# A minibinder against an Amycolatopsis DUF2867 protein

## The starting interface

The starting design is a helical minibinder of 87 residues, set against a surface of helices and loops on a DUF2867 domain-containing protein from Amycolatopsis. All structures and binding effects here are model predictions, and experiments might show something different.

Target sequence, possibly one domain of the protein: MELTGADVDNIPRRNVRVPVREFARVWYVAEQGLDADPRSWALFGVAQTCRWLACATVRPTGQRPYLAGAPVTGRFGLAHEETIEAEAIAADVLLFRRPVPLWLQDRPGWALSVHRTFSWAWHKSGILPVEIPAGTPGG

Starting binder: MSKKSDKELTDEEYQQLFQNFYELYRHNAAQLIDKNGNLNLTDKDIDNFIESYKEYRADMGYPPLSKKAVKYLRKQVKIQVEAYKKR

Modelled complex:
């Protein structure tokens, strides 16, 4: 999805615990990478999690816009502290679940990317969930 | 879900159901695009996506899908496939 200035301006500051400009850079790189490789589950996991944390309206080509849903549980509602904490726990539980559910087996890197995005943006731990090329615009 | 979710969803709830399904399976469908850019999604592929989605919903604690909801999802997938062919 192509990010706009409004998408970035509307990021709820309470939903991310890293600088909002750094969150926007990560989100931008994930969305650009996903546009370039639309089959990437890893990039989709990052983009999907960023969209929900940002309370974004998703604008798919040729479809009606919709409010981003929670990446793991799919529950509707705007992301806020309690739901972000619950969703991050759900991602962690899913990442280590054995046996791997059938619905998850064909999604390489998705669960890890969702987990890493929450770890970085919410828990302020771990590394960036994507690589940021030198000179990438900051949000 | 609301009280209205016994076996009858509102129009908004159906839209939300499809959005959740679509978010989860658009990338699986993308794997079926051939070298020429054609989407080769069969009825069996659609049934497999829906069965996988039922497992996901059970894992997340959602109620089972009704027959009407399954029919709705199948119809919406076919609409998206036809829209893809016309782009």
């Amino acid at each position: 999805m192509e990010l706009t200035g409004a998408d970035v301006d509307n990021i709820p500051r309470r939903n991310v615990r890293v600088p909002v400009r750094e969150f926007a850079r990560v989100w931008y790189v994930a969305e650009q990478g996903l546009d370039a490789d639309p089959r990437s589950w890893a990039l989709f996991g990052v983009a999907q999690t960023c969209r929900w944390l940002a309370c974004a309206t998703v604008r798919p080509t040729g479809q009606r816009p919709y409010l981003a849903g929670a990446p793991v549980t799919g529950r509707f509602g705007l992301a806020h502290e309690e739901t972000i904490e619950a969703e991050a726990i759900a991602a962690d539980v899913l990442l280590f679940r054995r046996p791997v559910p059938l619905w998850l087996q064909d999604r390489p890197g998705w669960a890890l990317s969702v987990h890493r995005t929450f770890s970085w943006a919410w828990h302020k731990s771990g590394i960036l969930p994507v690589e940021i090329p030198a000179g990438t615009p900051g949000g | 879900m609301s009280k209205k979710s016994d076996k009858e969803l509102t129009d908004e709830e159906y839209q939300q159901l499809f959005q959740n399904f679509y978010e989860l399976y658009r990338h699986n469908a993308a794997q079926l695009i051939d070298k020429n850019g054609n989407l080769n999604l069969t009825d069996k592929d659609i049934d497999n996506f829906i069965e996988s989605y039922k497992e996901y919903r059970a894992d997340m604690g959602y109620p089972p899908l009704s027959k009407k909801a399954v029919k709705y999802l199948r119809k919406q997938v076919k609409i998206q496939v036809e829209a893809y062919k016309k782009r």

Binder helix 1 runs across a series of aromatic side chains. Its Gln16 and Gln19 lie against target Phe76, and its Glu23 hydrogen-bonds to target Tyr66. Farther along, binder His27 and Asn28 meet target Trp41.

Helix 2 faces target Trp103 and the target loop from Val72 to Gly74, with binder Asp59 forming a salt bridge to target Arg97. From helix 3, binder Gln80 reaches target Gln63.

Each round mutates the parent, meaning the best design so far, and is compared with it.

## Helix 1 and the target's aromatic side chains

Round 1, Q16M+N20V+Y22H, is predicted to diminish binding greatly. In the parent, binder Gln16 rests on target Phe76, binder Asn20 grazes target Gly74, and binder Tyr22 hydrogen-bonds to target Gln63. The variant cannot be placed reliably on the target, so its contacts are unknown and no single mutation can be blamed.

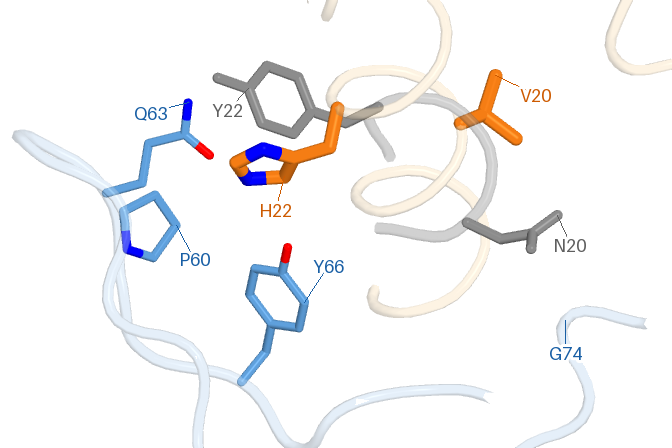
Y22H and N20V, overlaid on the parent's pose near target Gln63, Tyr66 and Gly74, with old side chains gray, new ones orange and target residues blue. Dashes in these pictures mark polar contacts in a single prediction; the text counts only contacts that most of the models share.

Round 2 makes Q19N, which leaves predicted binding about the same. Binder Gln19 touches target Tyr66 and Phe76, whereas asparagine, one methylene shorter, only brushes the tyrosine. The longer reach apparently contributes little. The starting design remains the parent.

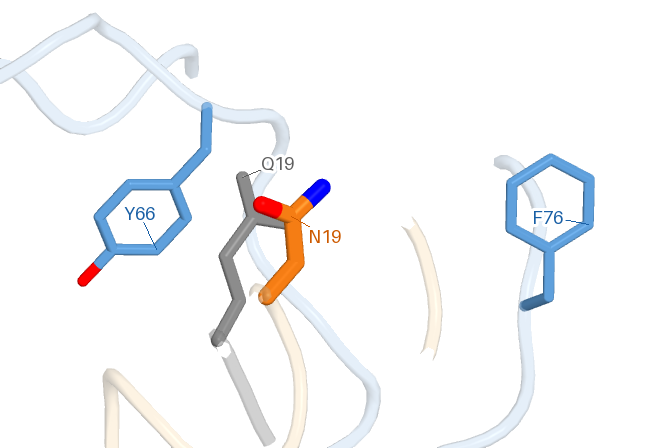
Q19N beside target Tyr66 and Phe76.

In round 3, Q19N+H27P+N28H is predicted to strengthen binding. Binder Asn19 lies against target Tyr66, and binder Pro27 takes over the histidine's contacts with target Trp41 and Phe44. Binder His28 keeps the contact with target Trp41 and adds target Asp106. Elsewhere, binder Ala30 settles against target Pro38 and Arg39, while binder Tyr22 loses its hydrogen bond to target Gln63.

Proline's compact ring often sits well against aromatic faces, which may help here. Since Q19N alone is neutral, the other two mutations are the likelier source of the gain, but this round cannot separate them. All three carry forward in the new parent.

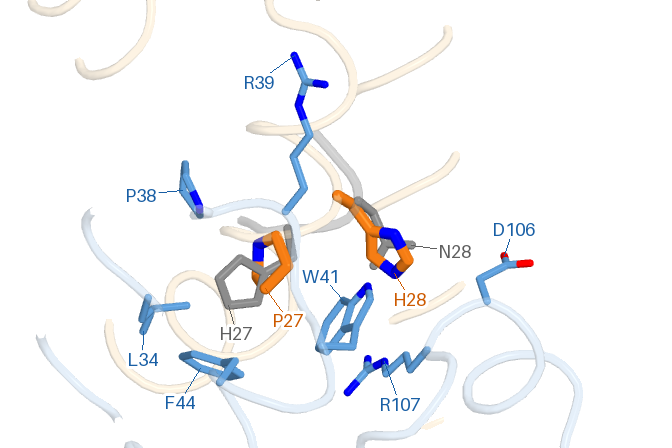
H27P and N28H among target Pro38, Arg39, Trp41, Phe44 and Asp106.

Round 4 brings Q15D+E23Y+E55F, and the design ranks far worse. Binder position 15 has no lasting target contact before or after. Binder Tyr23 touches target Gln48 and Tyr66 but lacks the glutamate's hydrogen bond to the latter, and binder Phe55 turns a glancing contact with target Leu102 into a fuller one. Losing the glutamate at position 23 may outweigh the added packing, although its effect is not isolated.

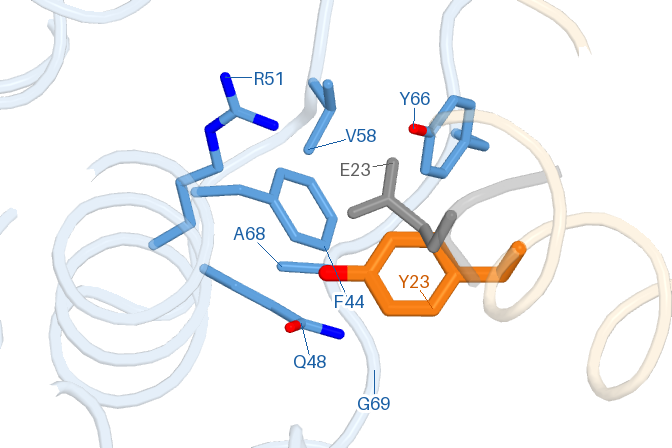
E23Y near target Phe44, Gln48, Arg51 and Tyr66.

N19A, in round 5, is computed to be roughly neutral and is not kept. Alanine contacts target Tyr66 as the asparagine does, suggesting that the amide is dispensable. Binder Glu23 also loses its hydrogen bond to target Tyr66, so that bond alone seems unlikely to explain round 4.

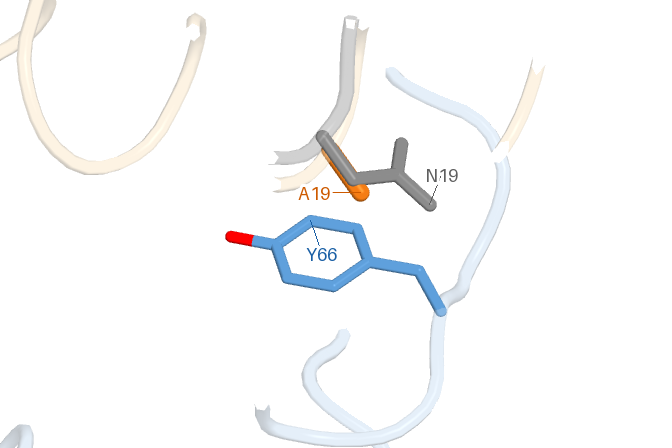
N19A next to target Tyr66.

With N20Q+E23K+L24A, the round 6 design is much less likely to bind, by the model. The parent has binder Asn20 skimming target Gly74, binder Glu23 bonded to target Tyr66, and binder Leu24 against target Arg107. No dependable arrangement emerges for the variant. Turning an acid into a base could be costly on this arginine-rich surface, but there are no new contacts to check that against.

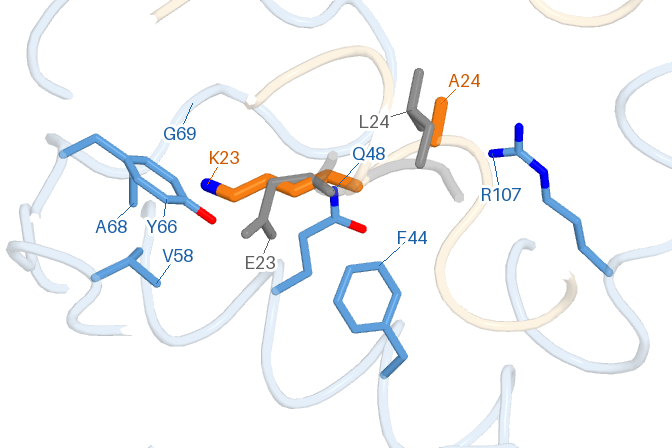
E23K and L24A, superimposed on the parent's pose, with target Phe44, Gln48, Tyr66 and Arg107.

Round 7, Q16V+N19I+E23Q, is computed to be strongly unfavorable. Binder Val16 and Ile19 preserve the contacts with target Phe76 and Tyr66, respectively. Binder Gln23, however, leaves target Tyr66 for target Gly69. Glutamine has nearly the shape of glutamate without the charge, so charge may matter here. The two β-branched replacements, which suit helices less well, could also contribute.

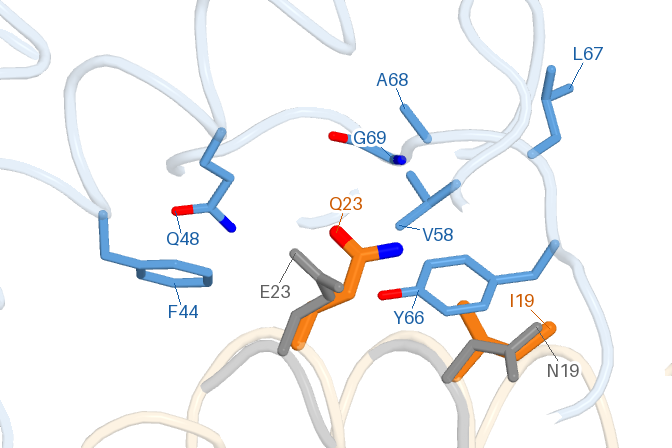
E23Q and N19I near target Gln48, Tyr66 and Gly69.

Round 8 makes the single mutation L24P, which is predicted to boost binding. Binder Leu24 contacts target Arg107; proline keeps that partner and also meets target Trp41. Binder His28 gives up its contact with target Asp106, which therefore seems inessential.

Binder Pro24 and Pro27 now both lie against the same target tryptophan. Proline usually strains a helix because it lacks a backbone NH, but here a close fit to the indole ring plausibly repays that cost. L24P joins Q19N+H27P+N28H in the parent.

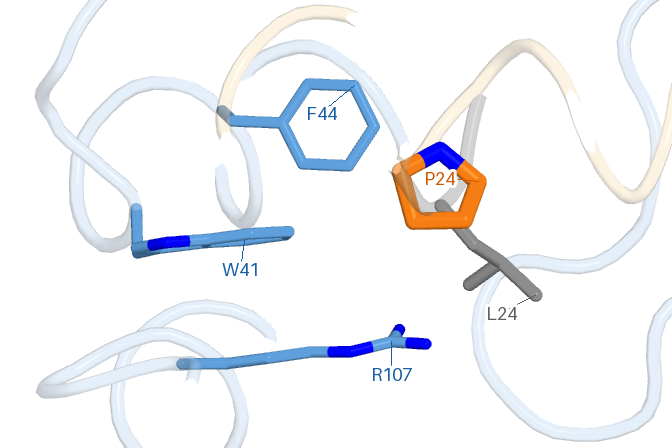
L24P with target Trp41, Phe44 and Arg107.

## The target's Val72 to Gly74 loop, Trp41 and Gln63

In round 9, N20S+E23P+Y56W is predicted to weaken binding sharply. Binder position 20 stays at the fringe of target Gly74, while binder position 23 trades target Tyr66 for target Phe44. Binder Tyr56 hydrogen-bonds to the target backbone at Val72, Thr73 and Gly74; tryptophan keeps the bond to Val72 and merely leans on the others. The whole binder shifts, and its Pro24 leaves target Trp41. Any of these losses could matter.

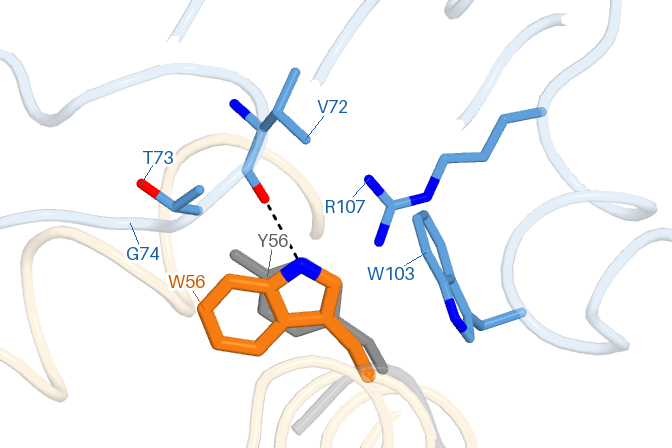
Y56W beside target Val72, Thr73, Gly74 and Trp103.

Round 10, N19S+P27H+H28Q, ranks far worse. Binder Ser19 exchanges contact with target Tyr66 for a hydrogen bond to the backbone of target Gly69. Binder His27 still meets target Trp41 and Phe44, adding a contact with target Leu34 and a bond to the backbone of target Pro38. Binder Gln28 stays on target Trp41. These richer contacts do not explain the drop, although undoing the Pro27 and His28 pairing from round 3 is a plausible cause.

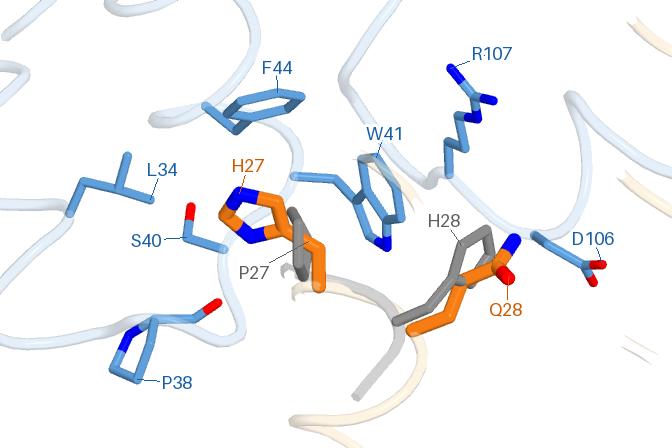
P27H and H28Q among target Leu34, Pro38, Trp41 and Phe44.

P24V+Y62N+Q80I, in round 11, is predicted to diminish binding greatly. Binder Val24 hardly reaches target Trp41 and Arg107, both partners of the proline. Binder Asn62 loses the tyrosine's hydrogen bond to the backbone of target Thr73, and binder Ile80 loses the hydrogen bond that glutamine makes to target Gln63 in this parent. Separate parts of the interface loosen together, so the cost cannot be apportioned.

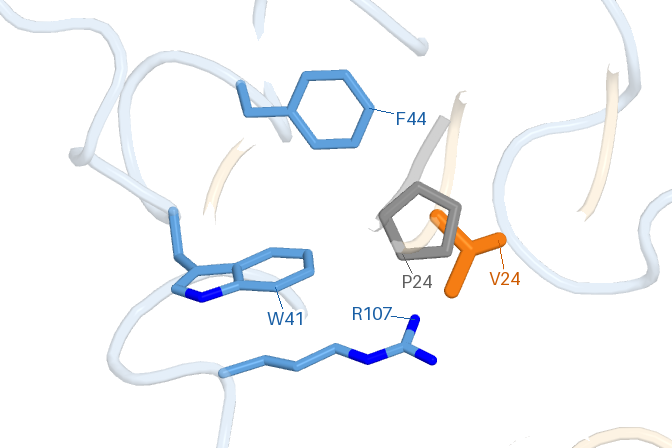
P24V near target Trp41, Phe44 and Arg107.

Round 12 takes Y56W alone, and it is computed to be unfavorable. As in round 9, tryptophan retains the contact with target Trp103 and the bond to target Val72 but loses the backbone bonds to target Thr73 and Gly74. Binder Pro24 also parts from target Arg107. New contacts, from binder Glu12 to target Phe76 and binder Glu23 to target Phe44, do not compensate.

A tyrosine hydroxyl can both donate and accept hydrogen bonds, whereas the indole NH only donates. That probably makes tyrosine the better match for this stretch of backbone.

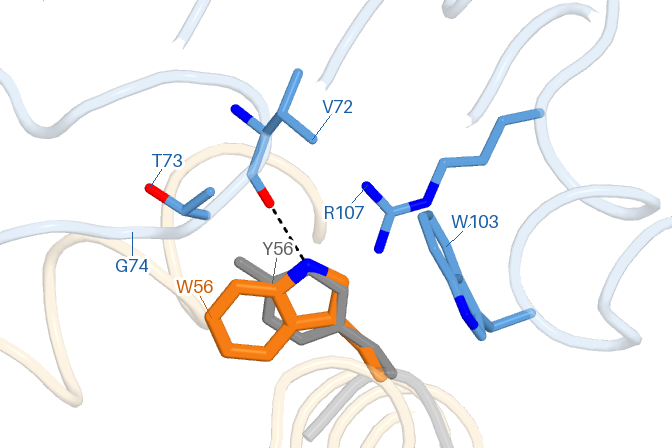
Y56W with target Val72, Thr73, Gly74, Trp103 and Arg107.

In round 13, Q80V is predicted to weaken binding. Valine touches target Gln63 but cannot replace the glutamine's hydrogen bond to it. Binder Tyr22 also loses target Pro60, and binder Gln31 loses its bond to the backbone of target Arg39. The target's amide seems better served by another amide than by a short hydrocarbon, though the more distant changes may share the cost.

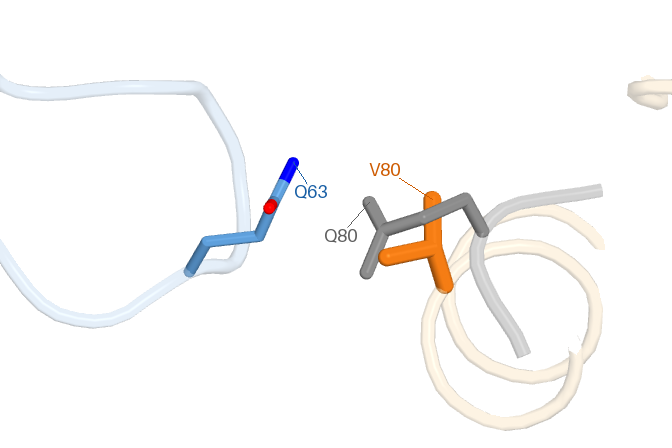
Q80V opposite target Gln63.

## The middle of helix 1 and target Phe44

Round 14 introduces P27K, leaving the design much less likely to bind, by the model. Lysine retains target Trp41 and Phe44 and extends to target Leu34 and Pro38. Meanwhile, binder Ala30 loses target Pro38, and binder Tyr22 loses target Pro60. This single mutation shows that position 27 matters in itself. A long, flexible chain touches more residues but probably cannot reproduce the way proline seats the helix.

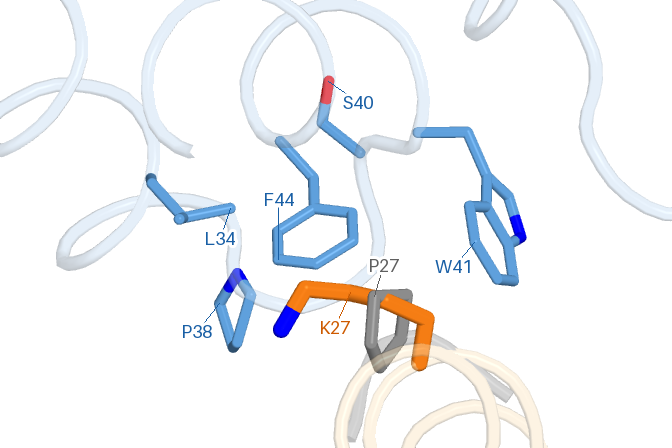
P27K among target Leu34, Pro38, Trp41 and Phe44.

E23A, in round 15, is computed to be highly unfavorable. Binder Glu23 lies against target Tyr66, whereas alanine only skims target Phe44, Gln48 and Tyr66. Binder Gln16 and Asn20 gain hydrogen bonds to the backbone of target Gly74, while binder Gln31 loses its bond to target Arg39.

Size alone may not explain the loss, since tyrosine, lysine, glutamine and proline at this position all appear in far worse designs, albeit with other mutations. One inference is that glutamate supplies both reach and a negative charge near target Arg51, although no salt bridge is seen there.

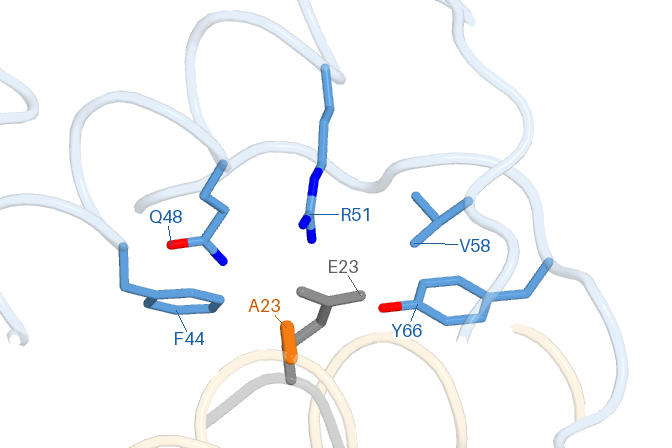
E23A near target Phe44, Gln48, Arg51 and Tyr66.

Round 16 combines N19Q+P24L+P27H and ranks far worse. These mutations restore the starting residues, leaving only N28H. Binder Gln19 still contacts target Tyr66, but binder Leu24 holds target Arg107 without target Trp41. Binder His27 keeps its aromatic partners and bonds to the backbone of target Pro38, while binder Ala30 loses target Arg39. Given the neutral swap at position 19 in round 2, removing the prolines is the likely cause.

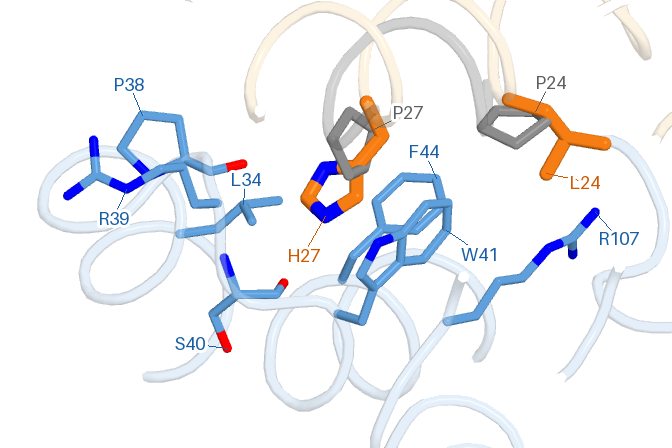
P27H and P24L with target Pro38, Arg39, Trp41, Phe44 and Arg107.

In round 17, P27W is predicted to diminish binding severely. The new tryptophan contacts target Pro38 in place of target Trp41 and Phe44. Aromatic rings often pair well, but this one appears too bulky for the space that proline occupies.

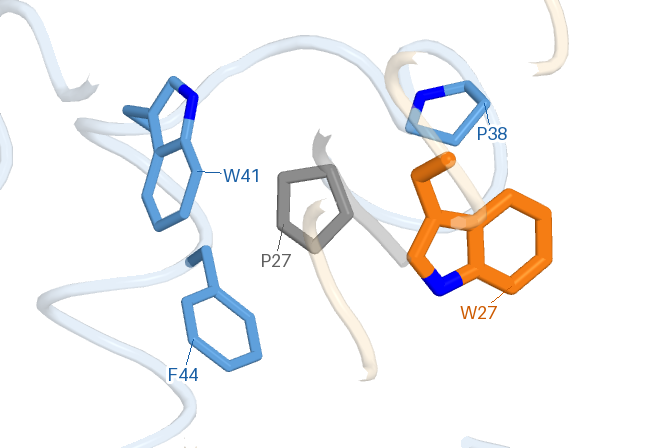
P27W beside target Pro38, Trp41 and Phe44.

## Around target Arg64 and Arg97

Round 18, Q15W+N19M+Q80K, is computed to be very unfavorable. Binder Trp15 lies against target Arg64, which the glutamine only grazes, and binder Met19 adds target Gln63 to the existing contact with target Tyr66. Binder Lys80 maintains a hydrogen bond to target Gln63. The local contacts do not account for the result, but the binder moves as a whole, and its Tyr22 loses target Pro60. Added bulk, or positive charge near the target's arginines, may be responsible.

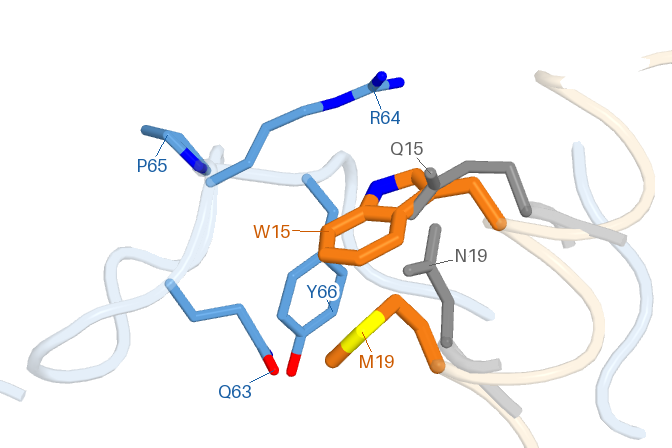
N19M and Q15W along target Gln63, Arg64, Pro65 and Tyr66.

With Q15N+D59K+M60L, the round 19 design is far less likely to bind, by the model. In the parent, binder Gln15 scarcely reaches target Arg64, and binder Met60 nestles against target Val72, Thr73 and Trp103. Binder Asp59 forms a salt bridge with target Arg97 and a hydrogen bond with target Trp103. Lysine would turn the charge attraction into repulsion, making D59K a natural suspect. However, the variant has no trustworthy placement, and the change from methionine to branched leucine could also matter.

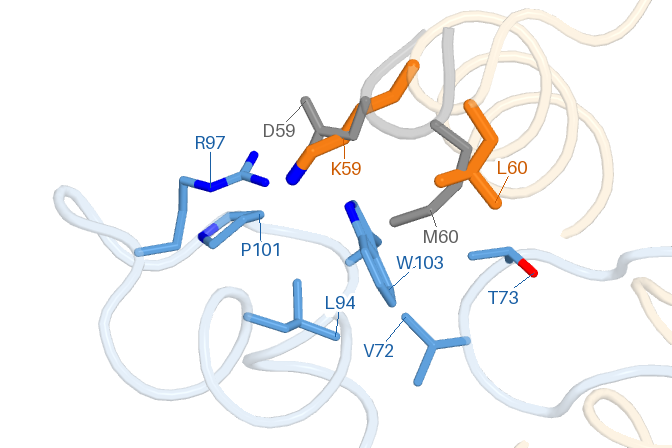
D59K and M60L near target Val72, Thr73, Arg97 and Trp103.

## The interface as a whole

The best design overall is the one from round 8, carrying Q19N+L24P+H27P+N28H. It ranks far better than the start, and its interface is predicted with confidence.

Final binder: MSKKSDKELTDEEYQQLFNNFYEPYRPHAAQLIDKNGNLNLTDKDIDNFIESYKEYRADMGYPPLSKKAVKYLRKQVKIQVEAYKKR

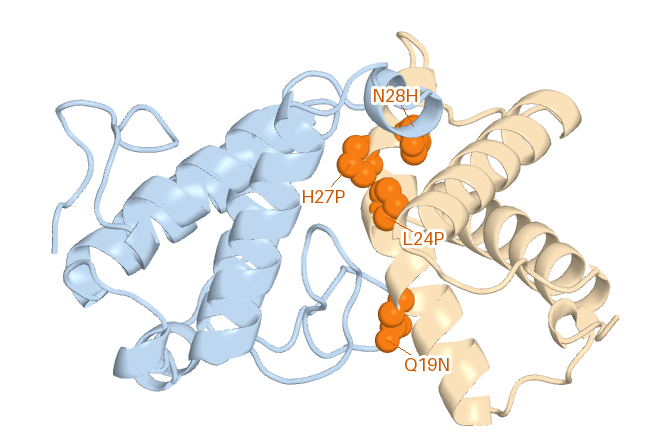
The final complex, with the target pale blue, the binder pale orange, and side chains that differ from the start shown as orange spheres.

The predictions favor compact, rigid side chains around target Trp41. Proline is preferred at binder positions 24 and 27, with single mutations supporting each: it outranks leucine at 24, and lysine and tryptophan at 27. Binder His28 and Ala30 complete this patch, although their individual contributions are unresolved. Nearby, the model favors glutamate at binder position 23, against target Tyr66. Binder position 19 is more permissive, with glutamine, asparagine and alanine faring similarly.

On helix 2, the predictions favor tyrosine at binder position 56, bonded to the target backbone from Val72 to Gly74. They also support keeping an acid at binder position 59 opposite target Arg97, methionine at 60 against target Trp103, and tyrosine at 62 beside target Thr73, though that evidence comes only from combined mutations. On helix 3, they favor a hydrogen-bonding glutamine at binder position 80, facing target Gln63.

By the model, the changes to avoid are long or bulky side chains at binder position 27, loss of the acid at 23 and probably at 59, and replacements that give up the hydrogen bonds at 56 or 80. Touching more of this target often fails to improve predicted binding, so a new contact is best judged by whether it leaves these existing ones in place.